Interviewer: What is the target, and where does the binder sit on it?

Designer: It is PurS, a subunit of the purine biosynthesis enzyme phosphoribosylformylglycinamidine synthase, from an unclassified Synechococcus. The binder, a helical miniprotein of 93 residues, is modelled against a patch of loops and the neighbouring parts of strands and helices.

Interviewer: The target sequence is: MPRYQARVLVNLRPSVLDPAGEATRAAAARLGVDGVTRLRIGKAVELELEAPDEAEARRRLELLSDRLLANPVIENWSLELQES

The starting binder is: SRRANREMRRFARRFARKLSRSRDPAARRLARVIRRQLRRHPRSIDRVMKRVSERIARERFSAREMELPRAFGLAMNVYKVTGDDTLVRRAVQ

Structure prediction before any mutation:
Amino acid sequence: MPRYQARVLVNLRPSVLDPAGEATRAAAARLGVDGVTRLRIGKAVELELEAPDEAEARRRLELLSDRLLANPVIENWSLELQES
Amino acid sequence: SRRANREMRRFARRFARKLSRSRDPAARRLARVIRRQLRRHPRSIDRVMKRVSERIARERFSAREMELPRAFGLAMNVYKVTGDDTLVRRAVQ
């Protein structure tokens, strides 16, 4: 059965304050790294799965992301998927 | 199930107790919201968690304290799906 590698990136929605992102942006400026106008910190969830094809792999990963990995009220997610 | 709902409500009360001890006023406000929502929705932990998440979206937490409700939310999702309370027990300590 085909094997897939996936990365689900879970971030706070843009309207939700990210205090760690703001603190990090301020720290970047103090280090002399100029021009960072926006900095957001998220979580990467990396996994492997076996599925019959890419469409089914994607469907399962979307279910997982929507129902388990993210809180849809405060977070969004994006998916990177590759056959191994 | 009614058993899972009771257990999830117990964990939510314990999480509220943890937040009540925080130096961050936003965390203490969230604790009060959790308790209020538990009273208002005695049979639906899902409704409680949704209302709590809506409040989280509007609060101004410190960086450290913002991670607490995110970790609790994930832990509750794992518990709801699997019945395994290891992660949620850790989240409410």
């Amino acid at each position: 059965m085909p094997r897939y590698q996936a990365r689900v990136l879970v971030n706070l929605r843009p309207s939700v304050l990210d205090p760690a992102g703001e603190a990090t942006r301020a720290a970047a400026a103090r280090l002399g790294v100029d021009g960072v106008t926006r900095l957001r910190i998220g979580k990467a969830v990396e996994l492997e799965l076996e599925a019959p094809d890419e469409a089914e792999a994607r469907r399962r990963l979307e279910l997982l992301s929507d129902r388990l990995l993210a809180n849809p009220v405060i977070e969004n997610w994006s998916l990177e998927l590759q056959e191994s | 199930s009614r058993r899972a709902n009771r257990e999830m409500r117990r964990f939510a009360r314990r999480f509220a107790r943890k937040l009540s001890r925080s130096r961050d006023p936003a965390a203490r406000r969230l604790a009060r919201v959790i308790r209020r929502q538990l009273r208002r929705h005695p049979r639906s932990i899902d409704r409680v968690m949704k209302r709590v998440s809506e409040r989280i979206a509007r609060e101004r937490f410190s960086a450290r304290e913002m991670e607490l409700p995110r970790a609790f939310g994930l832990a509750m999702n794992v518990y709801k799906v699997t019945g395994d309370d290891t992660l949620v027990r850790r989240a409410v300590q």

Which residues form the site, and what kind of evidence do we have?

Designer: The site takes in the target's V10 to L12, S15 to L17, P19, A20, K43 and R67 to E75. Every structure and binding effect here is a computed prediction, and none is a measurement.

Interviewer: Take L87F in the binder's fifth helix. The leucine has no lasting contact with the target. How does phenylalanine fare?

Designer: It brings a large predicted loss, and the binder can no longer be placed with confidence. The interface contacts don't explain this, though the ring might disturb the binder's own packing.

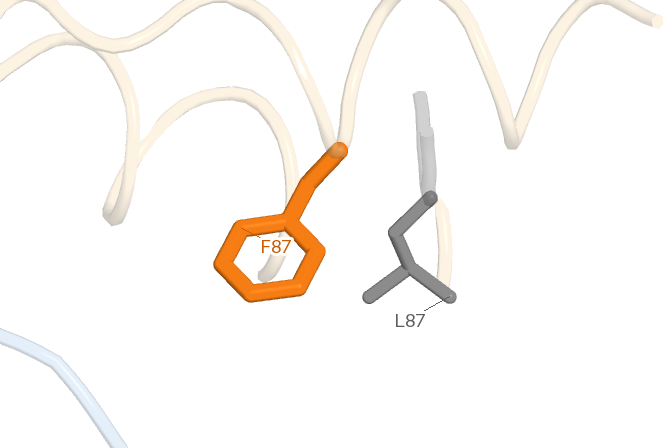
Close-up of L87F, with the old side chain gray and the new one orange; target residues, blue in close-ups, are too distant to appear. Throughout, dashed lines are the polar contacts of just the one model drawn; the discussion ignores those that don't recur across predictions.

Interviewer: Again from the starting design, what about G73Y in helix 4? The glycine makes no steady contact.

Designer: That is favored by the calculation and becomes the best design so far. The tyrosine rests against the target's N71. Its ring probably covers surface that glycine cannot reach, and replacing a flexible glycine may also steady the helix.

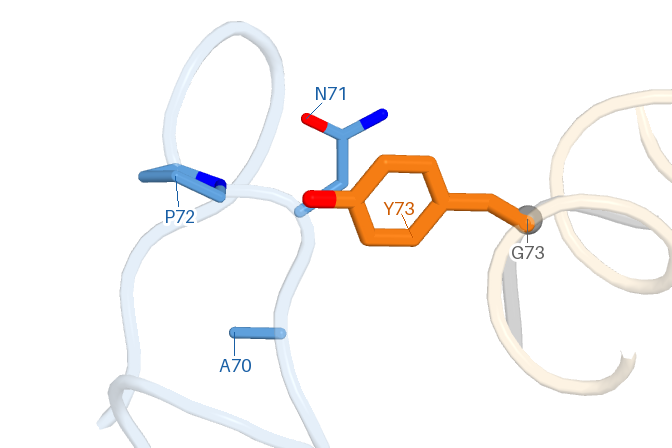
G73Y beside the target's A70, N71 and P72.

Interviewer: With Y73 carried forward, consider R70Q in helix 4. The arginine lies against the target's L12 and forms a salt bridge with its E75, but sits near its positively charged K43.

Designer: The result is a predicted loss. Glutamine hydrogen-bonds to the target's E75, but the L12 packing goes, as does a salt bridge from the binder's E67 to the target's K43. Relieving the repulsion apparently doesn't repay those losses.

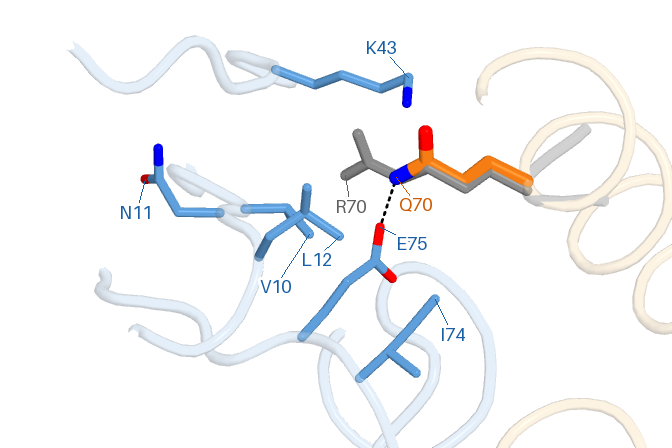
R70Q with the target's L12, K43 and E75.

Interviewer: And E65A, also in helix 4, where the glutamate has no stable partner on the target?

Designer: The prediction is essentially unchanged, so the swap isn't kept. Alanine finds no partner either, which fits a position outside the interface.

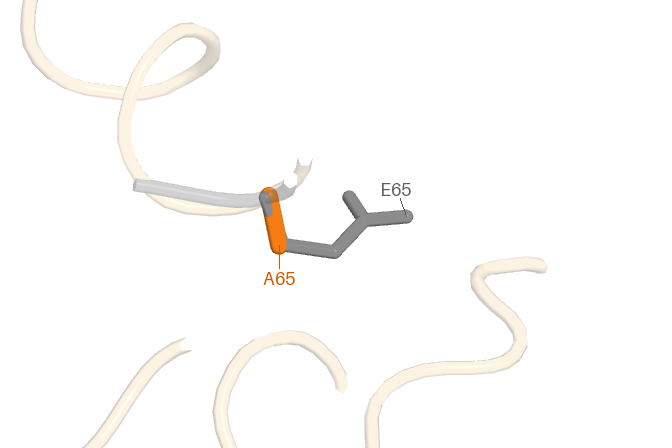
E65A, with no target residue near enough to draw.

Interviewer: In helix 3, the binder's E54 leans on the target's V73. What does E54Q do?

Designer: It comes out about level with the best design so far, and E54 stays. Glutamine only grazes V73, suggesting that neither the charge nor this packing is decisive alone.

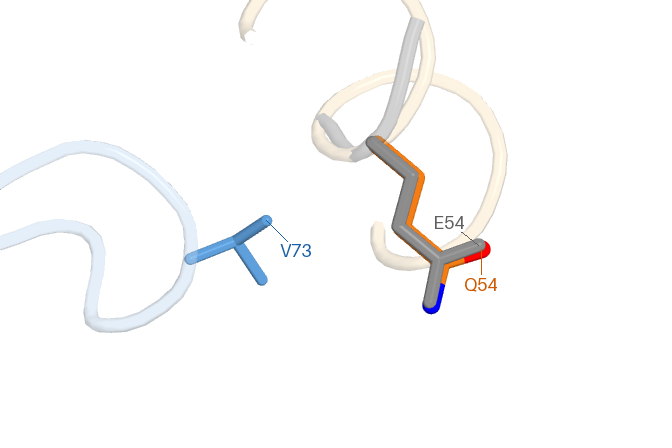
E54Q next to the target's V73.

Interviewer: The binder's N77, in helix 4, hydrogen-bonds to the backbone of the target's L68. What happens with N77R?

Designer: The calculation shows no real preference, and asparagine remains. Arginine loses the hydrogen bond and brushes the target's R67, L68 and A70. Those light contacts may compensate, or the bond may contribute little.

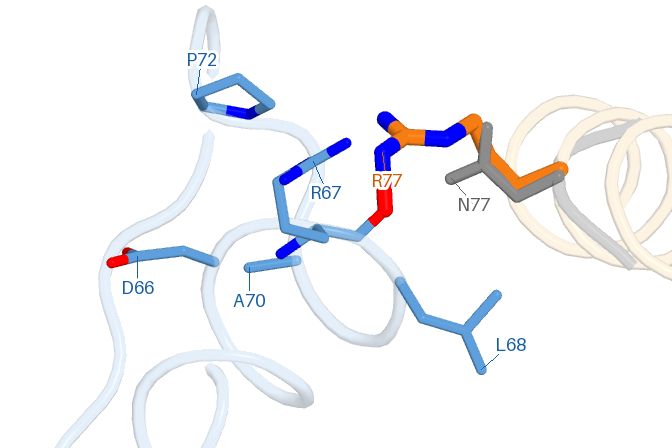
N77R near the target's R67, L68 and A70.

Interviewer: What about S53L in helix 3? The serine hydrogen-bonds to the target's N71 and nestles against its V73.

Designer: It is strongly disfavored by the calculation, and no reliable bound arrangement emerges. Leucine's side chain cannot make that hydrogen bond and probably needs more room than the spot offers.

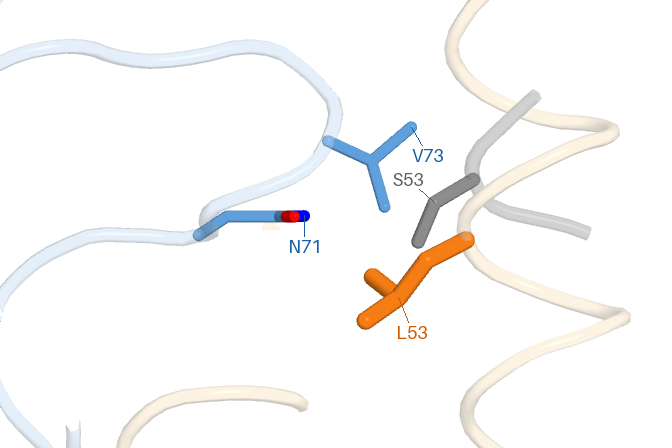
S53L with the target's N71 and V73.

Interviewer: Now M66R+E67D in helix 4. The methionine sits against the target's L12 and P19, and the glutamate pairs with its K43.

Designer: Together they give a large predicted loss, with the binder's placement uncertain. Arginine puts a charge on a nonpolar patch, while aspartate shortens the reach toward the lysine. Either could hurt, and this variant cannot separate them.

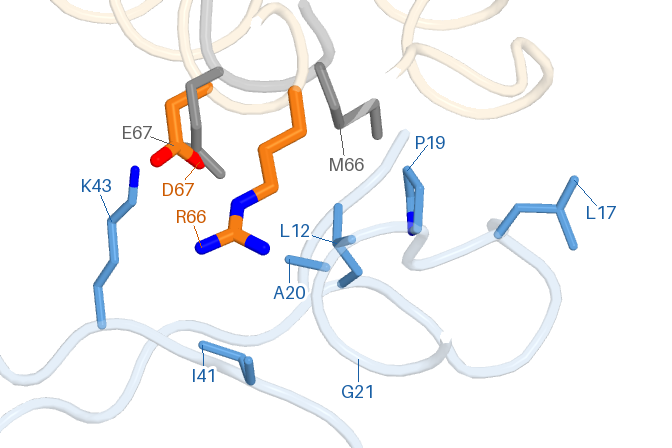
M66R+E67D laid onto the earlier design's pose, with the target's L12, P19 and K43.

Interviewer: The binder's V78, in helix 4, only just reaches the target's L68. How does V78L compare?

Designer: It is disfavored by the calculation, even though leucine makes fuller contact with L68. The contacts don't account for the loss, so extra hydrophobic contact is no guarantee of a predicted gain.

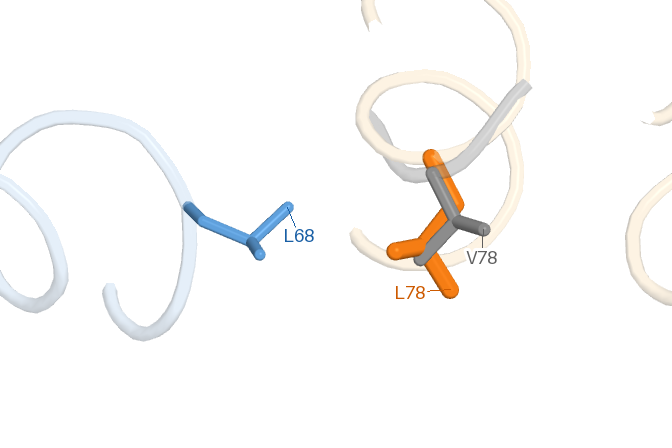
V78L beside the target's L68.

Interviewer: What about R29K+E54Q? The binder's R29, in helix 2, has no persistent target contact, while its E54 rests on the target's V73.

Designer: This pair is a predicted loss. Lysine makes no steady contact, and glutamine again skims V73. Since E54Q alone is neutral, R29K or the combination may be responsible, for reasons the interface doesn't reveal.

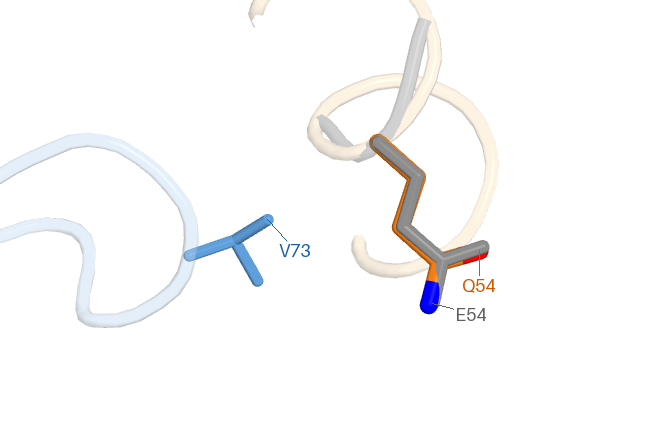
The E54Q swap of this pair, with the target's V73.

Interviewer: The binder's F61, in the loop between helices 3 and 4, lightly touches the target's P19. What does F61Y do?

Designer: Adding that hydroxyl causes a large predicted loss and leaves no trustworthy model of the complex. So faint a contact hardly explains it. Perhaps the ring's surroundings cannot accommodate a polar group.

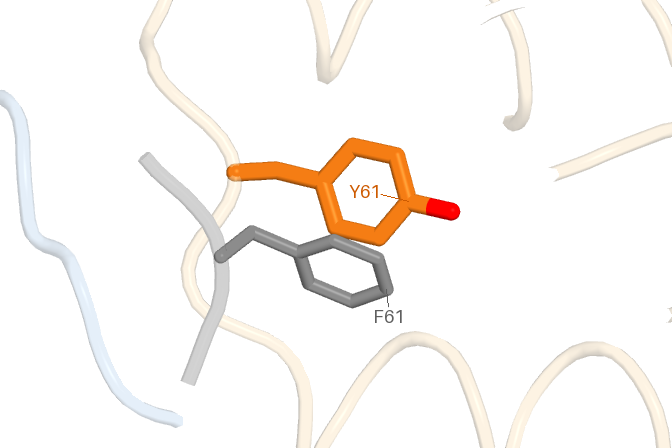
F61Y, with no target residue close enough to be shown.

Interviewer: Consider A57L+R70E. The alanine, in helix 3, grazes the target's S15, V16 and I74. The arginine meets the target's L12 and E75, near its K43.

Designer: The pair is heavily disfavored by the calculation, which cannot settle on a binding position. Leucine may crowd the target's loops, and glutamate would face the like charge of its E75. Neither swap can be singled out.

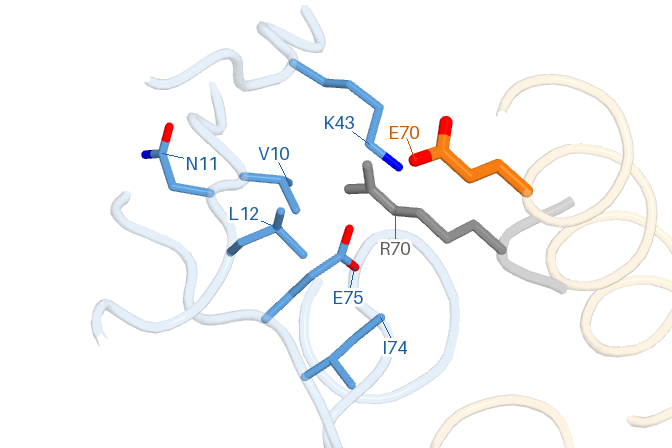
The R70E swap of this pair, with the target's L12, K43 and E75.

Interviewer: And R70N alone, replacing that same arginine at the target's L12 and E75?

Designer: The predicted loss is large, and there is no dependable arrangement to inspect. Asparagine is neutral like glutamine but shorter, so it may miss even the hydrogen bond that glutamine keeps. Both reach and positive charge seem to matter here.

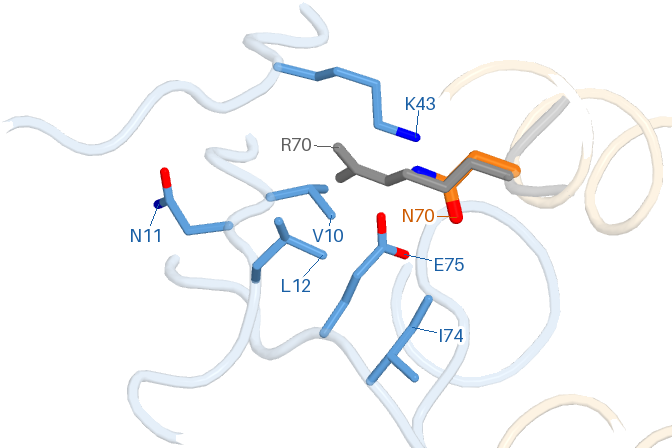
R70N among the target's L12, K43 and E75.

Interviewer: What about E67D by itself? The glutamate forms the salt bridge to the target's K43.

Designer: That also gives a large predicted loss. Aspartate holds no steady target contact, probably because it is a methylene too short. This swap could therefore suffice to explain the M66R+E67D result, leaving the effect of M66R unknown.

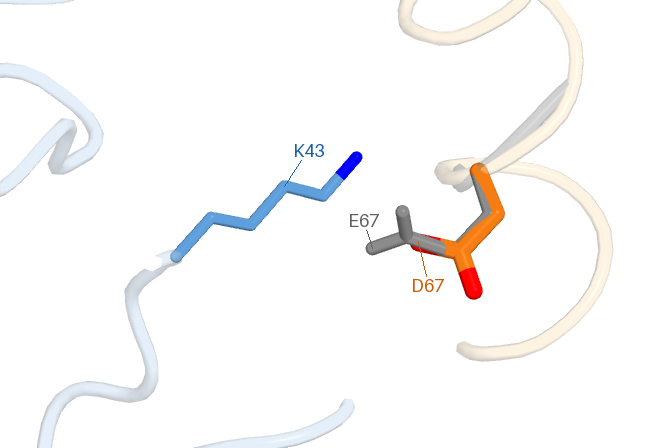
E67D with the target's K43.

Interviewer: Now R29K+P69F, in helices 2 and 4. Neither original residue has a lasting contact with the target.

Designer: This is a predicted gain, and both swaps join G73Y in the best design so far. The lysine still has no steady contact, while the phenylalanine brushes the target's N71. Elsewhere, the binder's R60 gains a salt bridge with the target's E22, and its R70 is no longer close to the target's K43. Removing a proline may regularize helix 4, but P69F never appears alone, so the credit belongs to the pair.

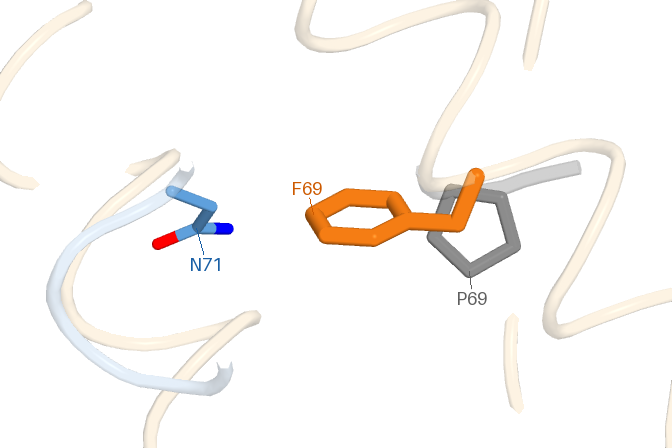
The P69F swap of this pair, beside the target's N71.

Interviewer: On that background, what does E65A do? The glutamate still has no regular contact with the target.

Designer: Here it is favored by the calculation and is carried forward. Alanine makes no steady contact either, so the interface offers no explanation. It suits helices well, and since the same swap is neutral earlier, any such benefit may depend on the nearby proline being gone.

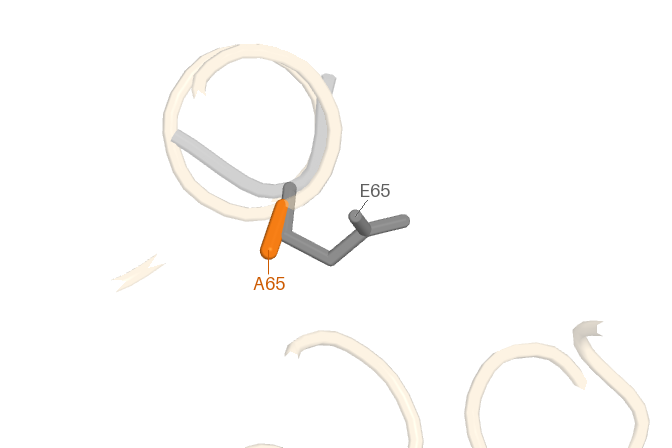
E65A, with no target residue within drawing range.

Interviewer: And S53F, at the serine that hydrogen-bonds to the target's N71 and touches its V73?

Designer: A large predicted loss follows, with no convincing placement of the binder. As with leucine, the likely cause is added bulk together with the missing hydroxyl, so serine stays.

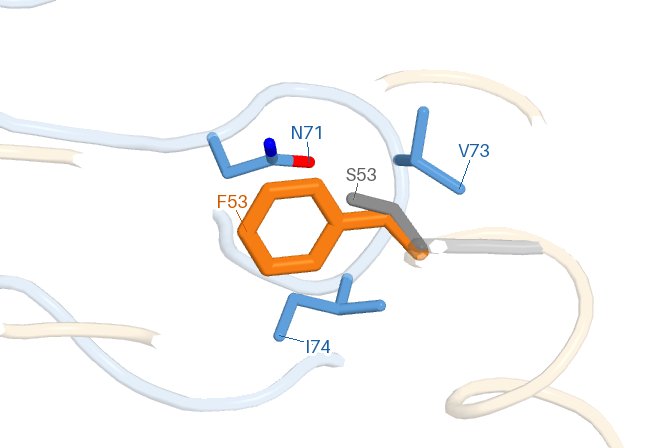
S53F with the target's N71, V73 and I74.

Interviewer: Which design comes out best overall?

Designer: The one carrying R29K+E65A+P69F+G73Y, a large predicted gain over the start, with a confidently modelled interface. Its sequence is: SRRANREMRRFARRFARKLSRSRDPAARKLARVIRRQLRRHPRSIDRVMKRVSERIARERFSARAMELFRAFYLAMNVYKVTGDDTLVRRAVQ

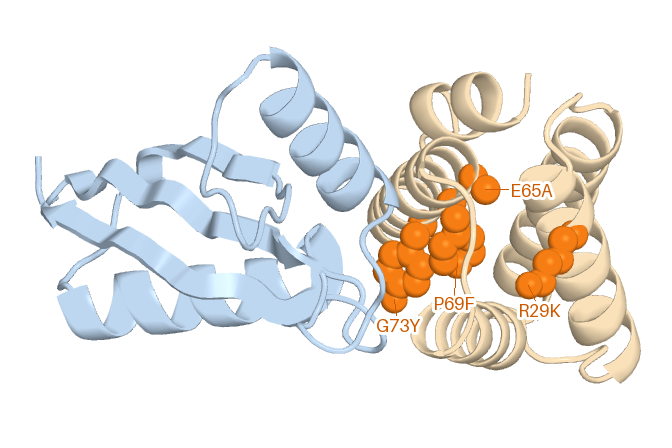
The whole final complex, with the target pale blue, the binder pale orange and the side chains that differ from the start as orange spheres.

Interviewer: So what does this target want from a binder?

Designer: The predictions favor an interface carried by helices 3 and 4 and the loop between them. Much of it covers nonpolar target side chains: the binder's E54 lies on V73, its I56 on I74, its R60 on L17, its A63 on P19 and A20, and its M66 on L12 and P19.

Around the target's N71, they favor a small hydrogen-bonding serine at binder position 53 and a tyrosine at 73. Position 70 does best with a long, positive arginine reaching the target's L12 and E75. Glutamate is preferred to aspartate at 67, although its salt bridge to the target's K43 is not among the final design's steady contacts. The binder's N77 bonds to the backbone of the target's L68, but arginine is tolerated there. Phenylalanine at 69 is favored together with lysine at 29, as is alanine at 65 once those are present.

The predictions argue against bulky hydrophobic residues at binder position 53, shorter neutral ones at 70 and a shorter acid at 67. They also disfavor F61Y, V78L and L87F, so even conservative swaps at the edge of the interface or away from it call for caution.